User: The target is a response regulator receiver domain-containing protein from Chitinophagaceae.

Target sequence: MEKILIIDDDQDQLFLLQTILKRNGLLVCTAQSEQEIYATIAREHPKLILMDVLLSGADGRIICRRLKASSYRSIPVIIFSGHPGAQKNYAEFGADDFLPKPFREKTLLKKLSRFVQVDKGEVAG

Starting binder sequence: MEEFVRRLRRELRERGLPAHIRESEDGENYAVIVPLPKGRKMMLIFDNDGEADVYVLTNSGYEFIEELSVFSVEEIVKYVLEKYEKYR

This is the structural model for those sequences.
Amino acid sequence: MEKILIIDDDQDQLFLLQTILKRNGLLVCTAQSEQEIYATIAREHPKLILMDVLLSGADGRIICRRLKASSYRSIPVIIFSGHPGAQKNYAEFGADDFLPKPFREKTLLKKLSRFVQVDKGEVAG
Amino acid sequence: MEEFVRRLRRELRERGLPAHIRESEDGENYAVIVPLPKGRKMMLIFDNDGEADVYVLTNSGYEFIEELSVFSVEEIVKYVLEKYEKYR
Repeated sequence: MEKILIIDDDQDQLFLLQTILKRNGLLVCTAQSEQEIYATIAREHPKLILMDVLLSGADGRIICRRLKASSYRSIPVIIFSGHPGAQKNYAEFGADDFLPKPFREKTLLKKLSRFVQVDKGEVAG
Repeated sequence: MEEFVRRLRRELRERGLPAHIRESEDGENYAVIVPLPKGRKMMLIFDNDGEADVYVLTNSGYEFIEELSVFSVEEIVKYVLEKYEKYR
């Protein structure tokens, strides 16, 4: 099963994403700060990163830019946000896609399917 | 959909269920969050196509309940009240 790294410090959002991903046959690992991200990638080897823009005094878009300038540049990054303007500029930071919050489960799964295998039996509806 | 969720919130508030609305930046989705008994919450995420995902938040996290389609404000109010009674 493919592993998704979720980078978000909002516990309710983490629970929602974990619920969606697990019921669709995906493994989940999490990080809540930039300091945790690199160690987690090295340990868990995620296939894709879901990155929130608003992270405890940090901007996930800036973190994405750093990841894309690093040896982890090949890992797809989807930025998700309710932050004004993020939809207009996510690609400038190297992100591979964007997901506005709130979002439907089917929308998240469609975006993930561009990069990882998802259980189509329930998602295709 | 914006007018729909605002009317839904008003109708729920008249029934004693204060709800919160969150709107996506692109205007395509709206979350309506409604209190349930014993500290639980229901979250309904609507899109502009008239479909919604329904979740219930508990101590152990979100539980997916079902996908809804083709509804009116009245139908959703009735749905919420039925779930409220179920979780009493």

Advisor: Every structure and outcome here comes from computational prediction, not from an assay.

User: Is mutating the binder's T to I at position 58 harmful or helpful to the complex?

Advisor: Harmful, the prediction says. The variant has no reliable binding pose. T58 sits in a loop without lasting target contact, so the contacts don't explain the loss.

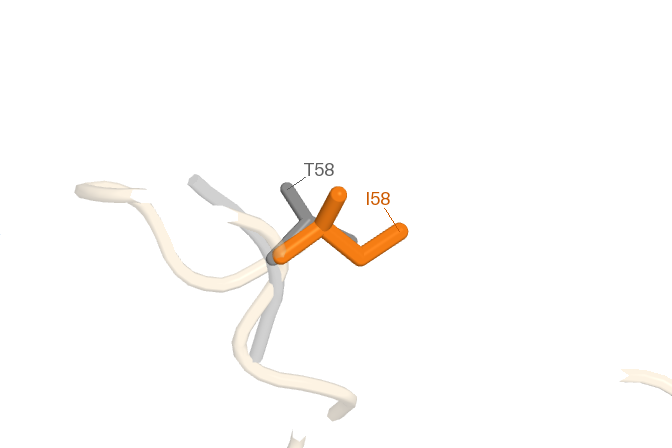
T to I at position 58, with no target residue near enough to draw; close-ups show old side chains gray, new ones orange and target residues blue. Throughout, dashed lines are the polar contacts of just the one model drawn; the text follows the consensus of the predictions, so the two can differ.

User: Is a variant with S to E at 24, E to F at 51 and Y to W at 55 worse at binding than the starting design?

Advisor: Yes, it is predicted to be far worse, with no dependable pose. Originally, S24 rests on the target's P102, E51 forms salt bridges with its R104 and K106, and Y55 lies against its L16 and I20 while hydrogen bonding to E105. Losing the charge or hydroxyl could hurt, but no mutation is isolated.

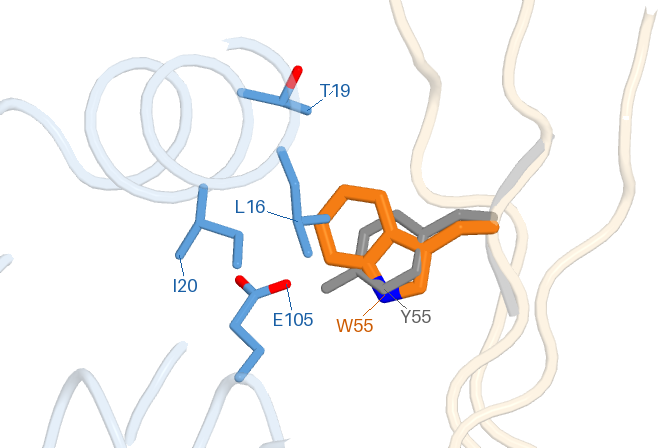
Y to W at 55, overlaid on the earlier pose, with target L16, T19, I20 and E105.

User: Do K to H at 41, M to R at 43 and S to P at 69 improve or worsen binding?

Advisor: They improve predicted binding greatly, and this becomes the current lead. H41 newly grazes the target's D12, R43 touches its L16 more lightly than methionine does, and position 69 stays out of contact. Positive charge near D12 may help, but these faint contacts don't explain so large a gain.

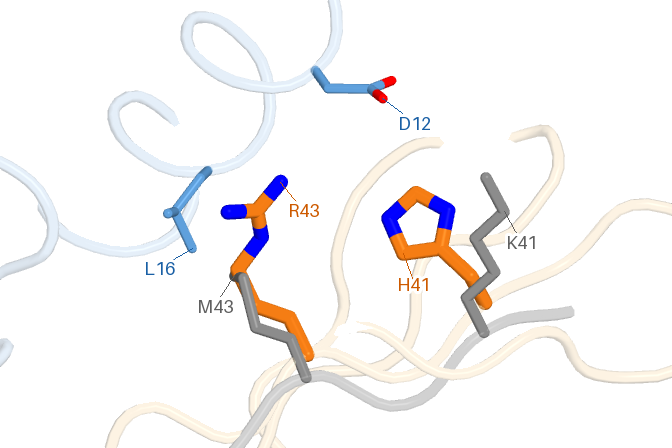
M to R at 43 and K to H at 41, with target D12 and L16.

User: With N to P at 29 and Y to F at 62, does it bind less well than the current lead?

Advisor: Yes, far less well in the model. Position 29 loses the target's P102 and the pose shifts, pulling the binder's E25 off P84 and G85, and its A31 off P102. F62 keeps the target's F15, L16 and T19 but loses D12. Proline lacks a backbone NH and may disrupt the second strand.

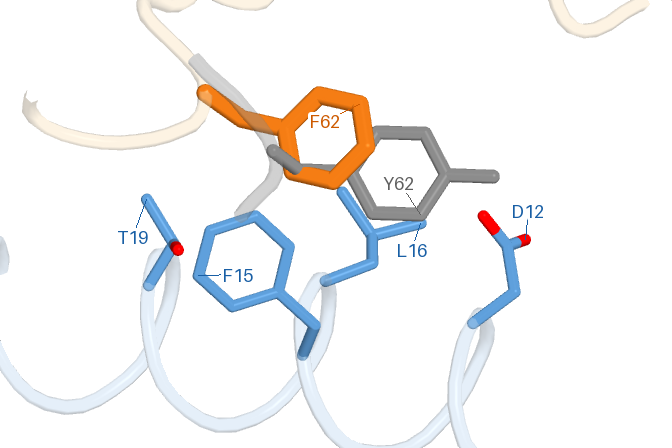
Y to F at 62, with target D12, F15, L16 and T19.

User: Would I to Q at 45 with Y to F at 62 outcompete the current lead?

Advisor: Plausibly not; they are predicted to be evenly matched, so the lead stays. Q45 trades packing against the target's R104 for a hydrogen bond to its F103 backbone. F62 keeps the tyrosine's contacts, which suggests the hydroxyl is dispensable here and proline is the previous round's likelier problem.

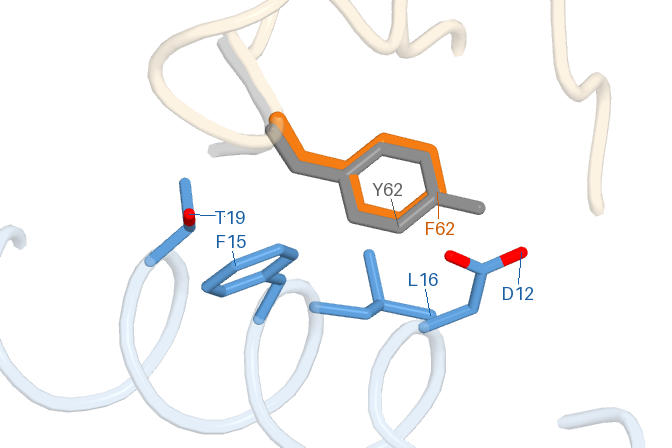
Y to F at 62, with target D12, F15, L16 and T19.

User: Are S to D at 24, E to D at 25 and L to K at 57 harmful or helpful?

Advisor: Very harmful, by prediction. Position 24 still skims the target's P100 to P102. D25 keeps its P84 but loses the hydrogen bond to the G85 backbone, perhaps because aspartate is shorter. K57 gains a salt bridge to the target's D12 and packing on F15, yet the combination loses.

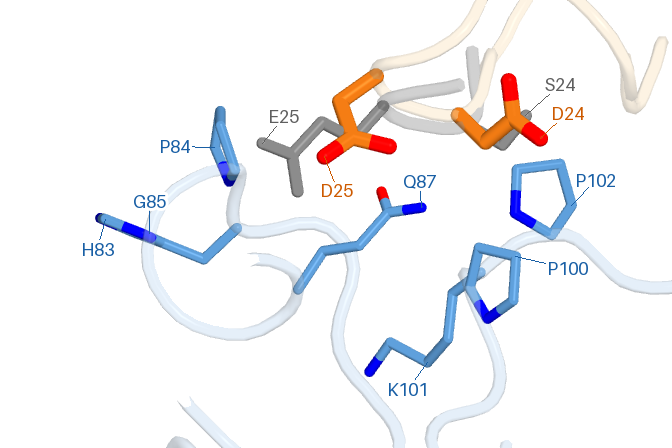
E to D at 25 and S to D at 24, with target P84, G85 and P100 to P102.

User: Is the variant with I to V at 45 and L to M at 57 worse at binding?

Advisor: No, it's predicted to be better, and becomes the current lead. V45 preserves the packing against the target's R104. M57 settles against its D12 and F15, which leucine only brushes. Methionine's longer, flexible chain may reach further, though either mutation could be responsible.

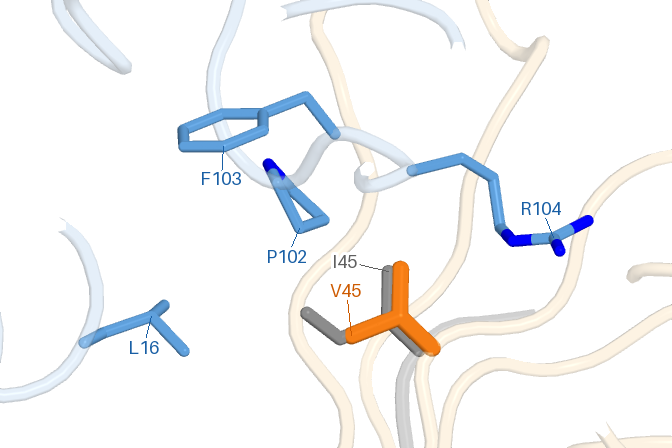
I to V at 45, with target L16, P102, F103 and R104.

User: Do N to W at 29 and F to Y at 64 improve or worsen binding?

Advisor: They sharply worsen predicted binding. W29 extends position 29's contact from the target's P102 to P100, F103, R104 and T107, while Y64 stays against its R23. The binder's D53 now lies near the target's like-charged E105, which may offset the added packing.

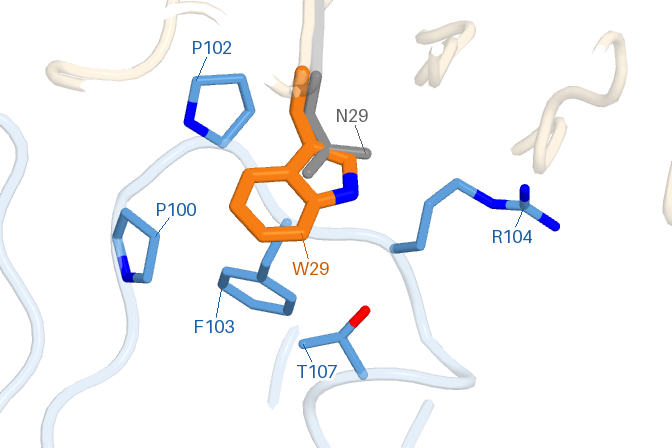
N to W at 29, with target P100, P102, F103, R104 and T107.

User: With S to N at 24 and D to G at 26, does it bind less well?

Advisor: Yes, less well, as modelled. N24 skims the same target residues as serine, while G26 gives up light contact with the target's Q87 and P100. Glycine might also loosen this loop.

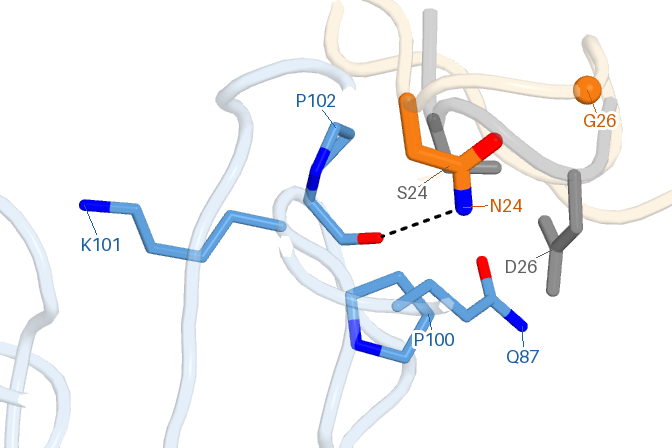
S to N at 24 and D to G at 26, with target Q87, P100, K101 and P102.

User: Would R to Y at 22 outcompete the current lead?

Advisor: Yes, the prediction suggests it would, and it takes over as lead. Both side chains, on the first strand, only graze the target's P102. Elsewhere, the binder's R43 gains a salt bridge to the target's D12, and its Y62 hydrogen bonds to D12 and packs against T19. The benefit may therefore be indirect.

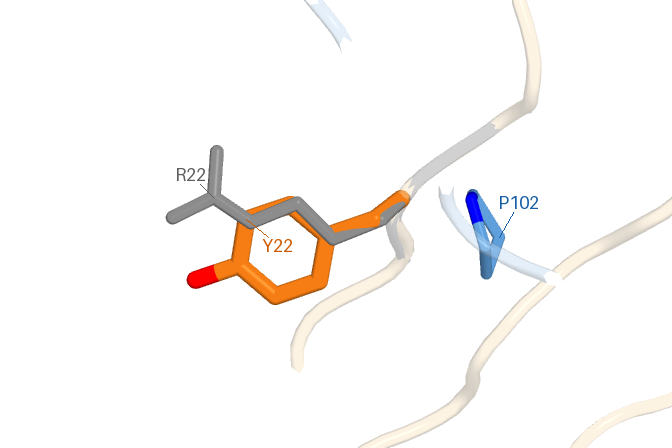
R to Y at 22, with target P102.

User: Are E to S at 23 and D to T at 53 harmful or helpful?

Advisor: Severely harmful in the prediction, leaving no reliable pose. E23 merely brushes the target's K101 and P102, whereas D53 forms a salt bridge with its R104 and a hydrogen bond to the E105 backbone. Threonine cannot supply that charge, making it the likelier cause.

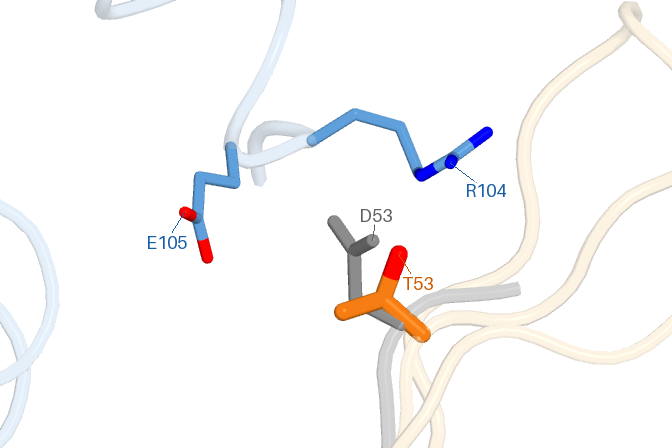
D to T at 53, overlaid on the earlier pose, with target R104 and E105.

User: Is the variant with A to M at 31 and A to L at 52 worse at binding?

Advisor: Yes, far worse, by prediction. M31 still meets the target's P102 and L52 still grazes its R104, but the binder's R43 and Y62 lose their polar bonds to D12, and its V45 loses F103. The added bulk may disturb how the sheet sits.

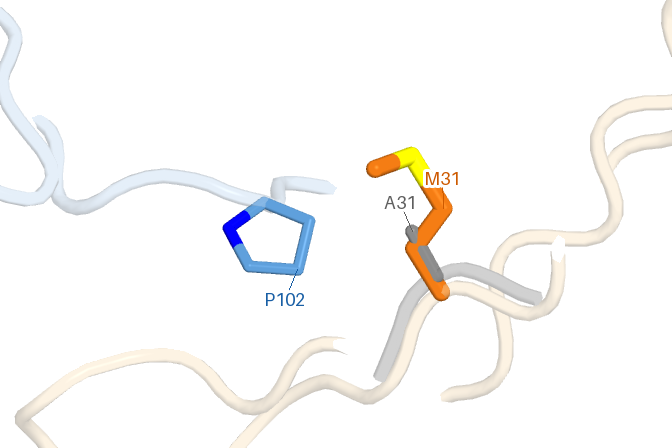
A to M at 31, with target P102.

User: Do R to M at 43 and M to L at 57 improve or worsen binding?

Advisor: These reversions worsen predicted binding greatly. M43 keeps the target's L16 but cannot form the salt bridge to its D12, and L57 loses F15, only brushing D12. The binder's Y62 also loses its hydrogen bond to D12. This supports the arginine and methionine as a pair without separating them.

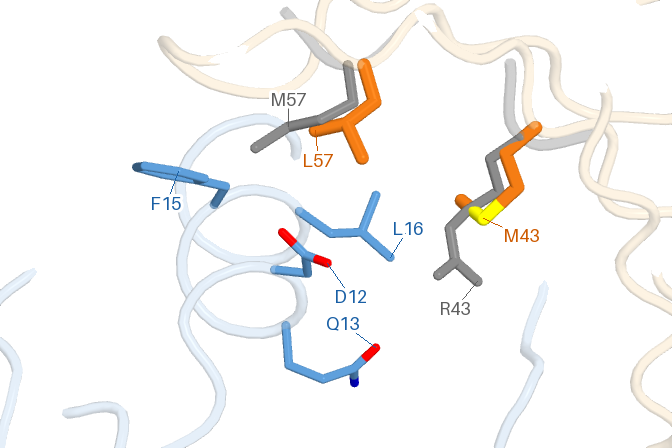
R to M at 43 and M to L at 57, with target D12, Q13, F15 and L16.

User: With E to Q at 51, Y to G at 62 and E to R at 67, does it bind less well?

Advisor: Yes, far less well, with no convincing predicted pose. In the lead, both glutamates pair with the target's R104, E51 also with K106, and Y62 covers its D12, F15, L16 and T19. Lost packing, lost attraction and repulsion from R67 could all contribute.

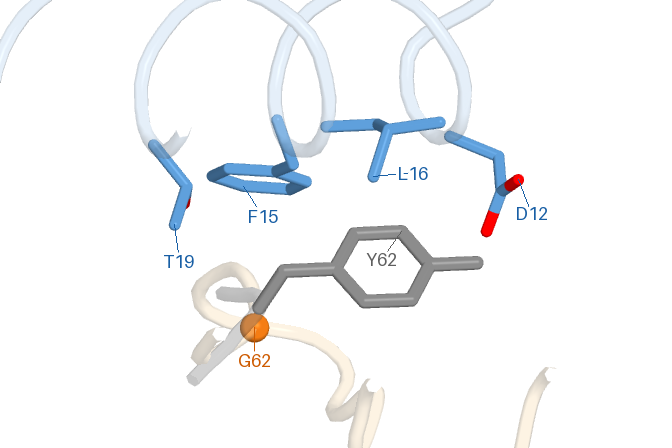
Y to G at 62, overlaid on the earlier pose, with target D12, F15, L16 and T19.

User: Would D to E at 26 with Y to S at 62 outcompete the current lead?

Advisor: No, it would plausibly lose, the model suggests. E26 still grazes the target's Q87, but no longer P100. S62 hydrogen bonds to the target's T19 and F15 backbone but gives up D12 and L16, and the binder's R43 loses its salt bridge. Those new bonds seem a poor substitute for the ring.

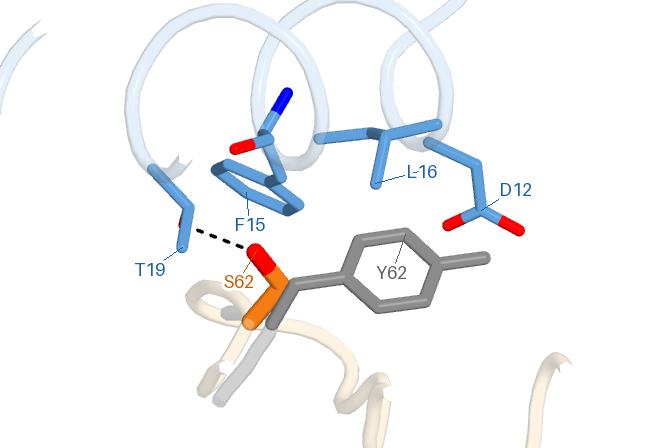
Y to S at 62, with target D12, F15, L16 and T19.

User: Are N to P at 29, M to L at 57 and Y to W at 62 harmful or helpful?

Advisor: Very harmful, as predicted, and no pose is trustworthy. The mutations replace N29 against the target's P102 and F103, M57 against its F15, and Y62 along the same helix. Proline and leucine each appear in earlier losses, so tryptophan's own effect is unclear.

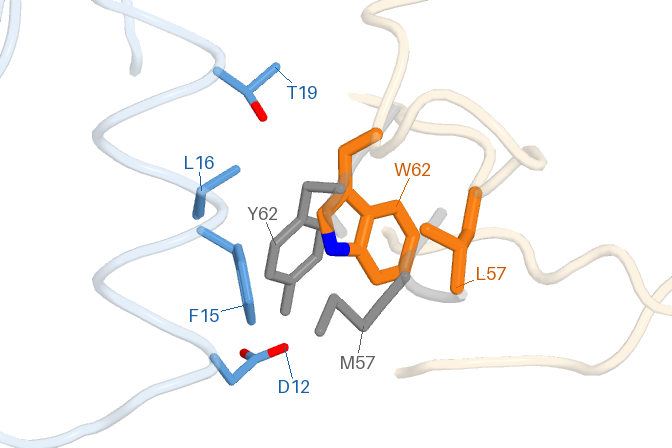
Y to W at 62 and M to L at 57, with target D12, F15, L16 and T19.

User: Is the variant with N to P at 29 and F to Y at 64 worse at binding?

Advisor: Yes, it's predicted to be far worse, again without a reliable pose. In the lead, N29 meets the target's P102 and F103, and F64 its R23. Every variant with P29 fares badly, as do both with Y64, but neither mutation appears alone.

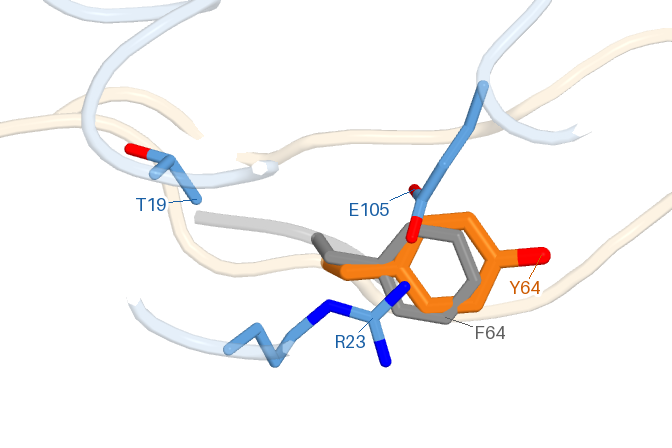
F to Y at 64, with target T19, R23 and E105.

User: Which design is best overall, and what does this target want?

Advisor: The round 10 design, with a confidently modelled interface and far better predicted binding than the start. It carries the mutations to Y22, H41, R43, V45, M57 and P69.

Final sequence: MEEFVRRLRRELRERGLPAHIYESEDGENYAVIVPLPKGRHMRLVFDNDGEADVYVMTNSGYEFIEELPVFSVEEIVKYVLEKYEKYR

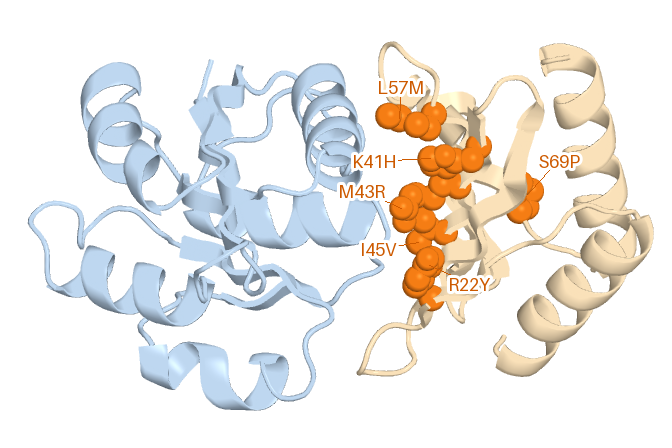
The final complex, with the target pale blue, the binder pale orange and side chains that differ from the start as orange spheres.

The predictions favor acidic binder residues at 47, 51, 53 and 67 around the target's R104 and K106. Along the target's helix from D12 to R23, they favor arginine at 43 for D12, methionine at 57 for F15, and aromatic rings at 55, 62 and 64. Compact N29, A31 and V45 suit the target's P102 to R104, E25 reaches its G85 backbone, and tyrosine beats arginine at binder position 22.

They disfavor isoleucine at 58 and, with less certainty because these mutations come in combinations, proline or tryptophan at 29, bulk at 31 and 52, small residues at 62, tyrosine at 64, and removing the acidic side chains that face the target's R104.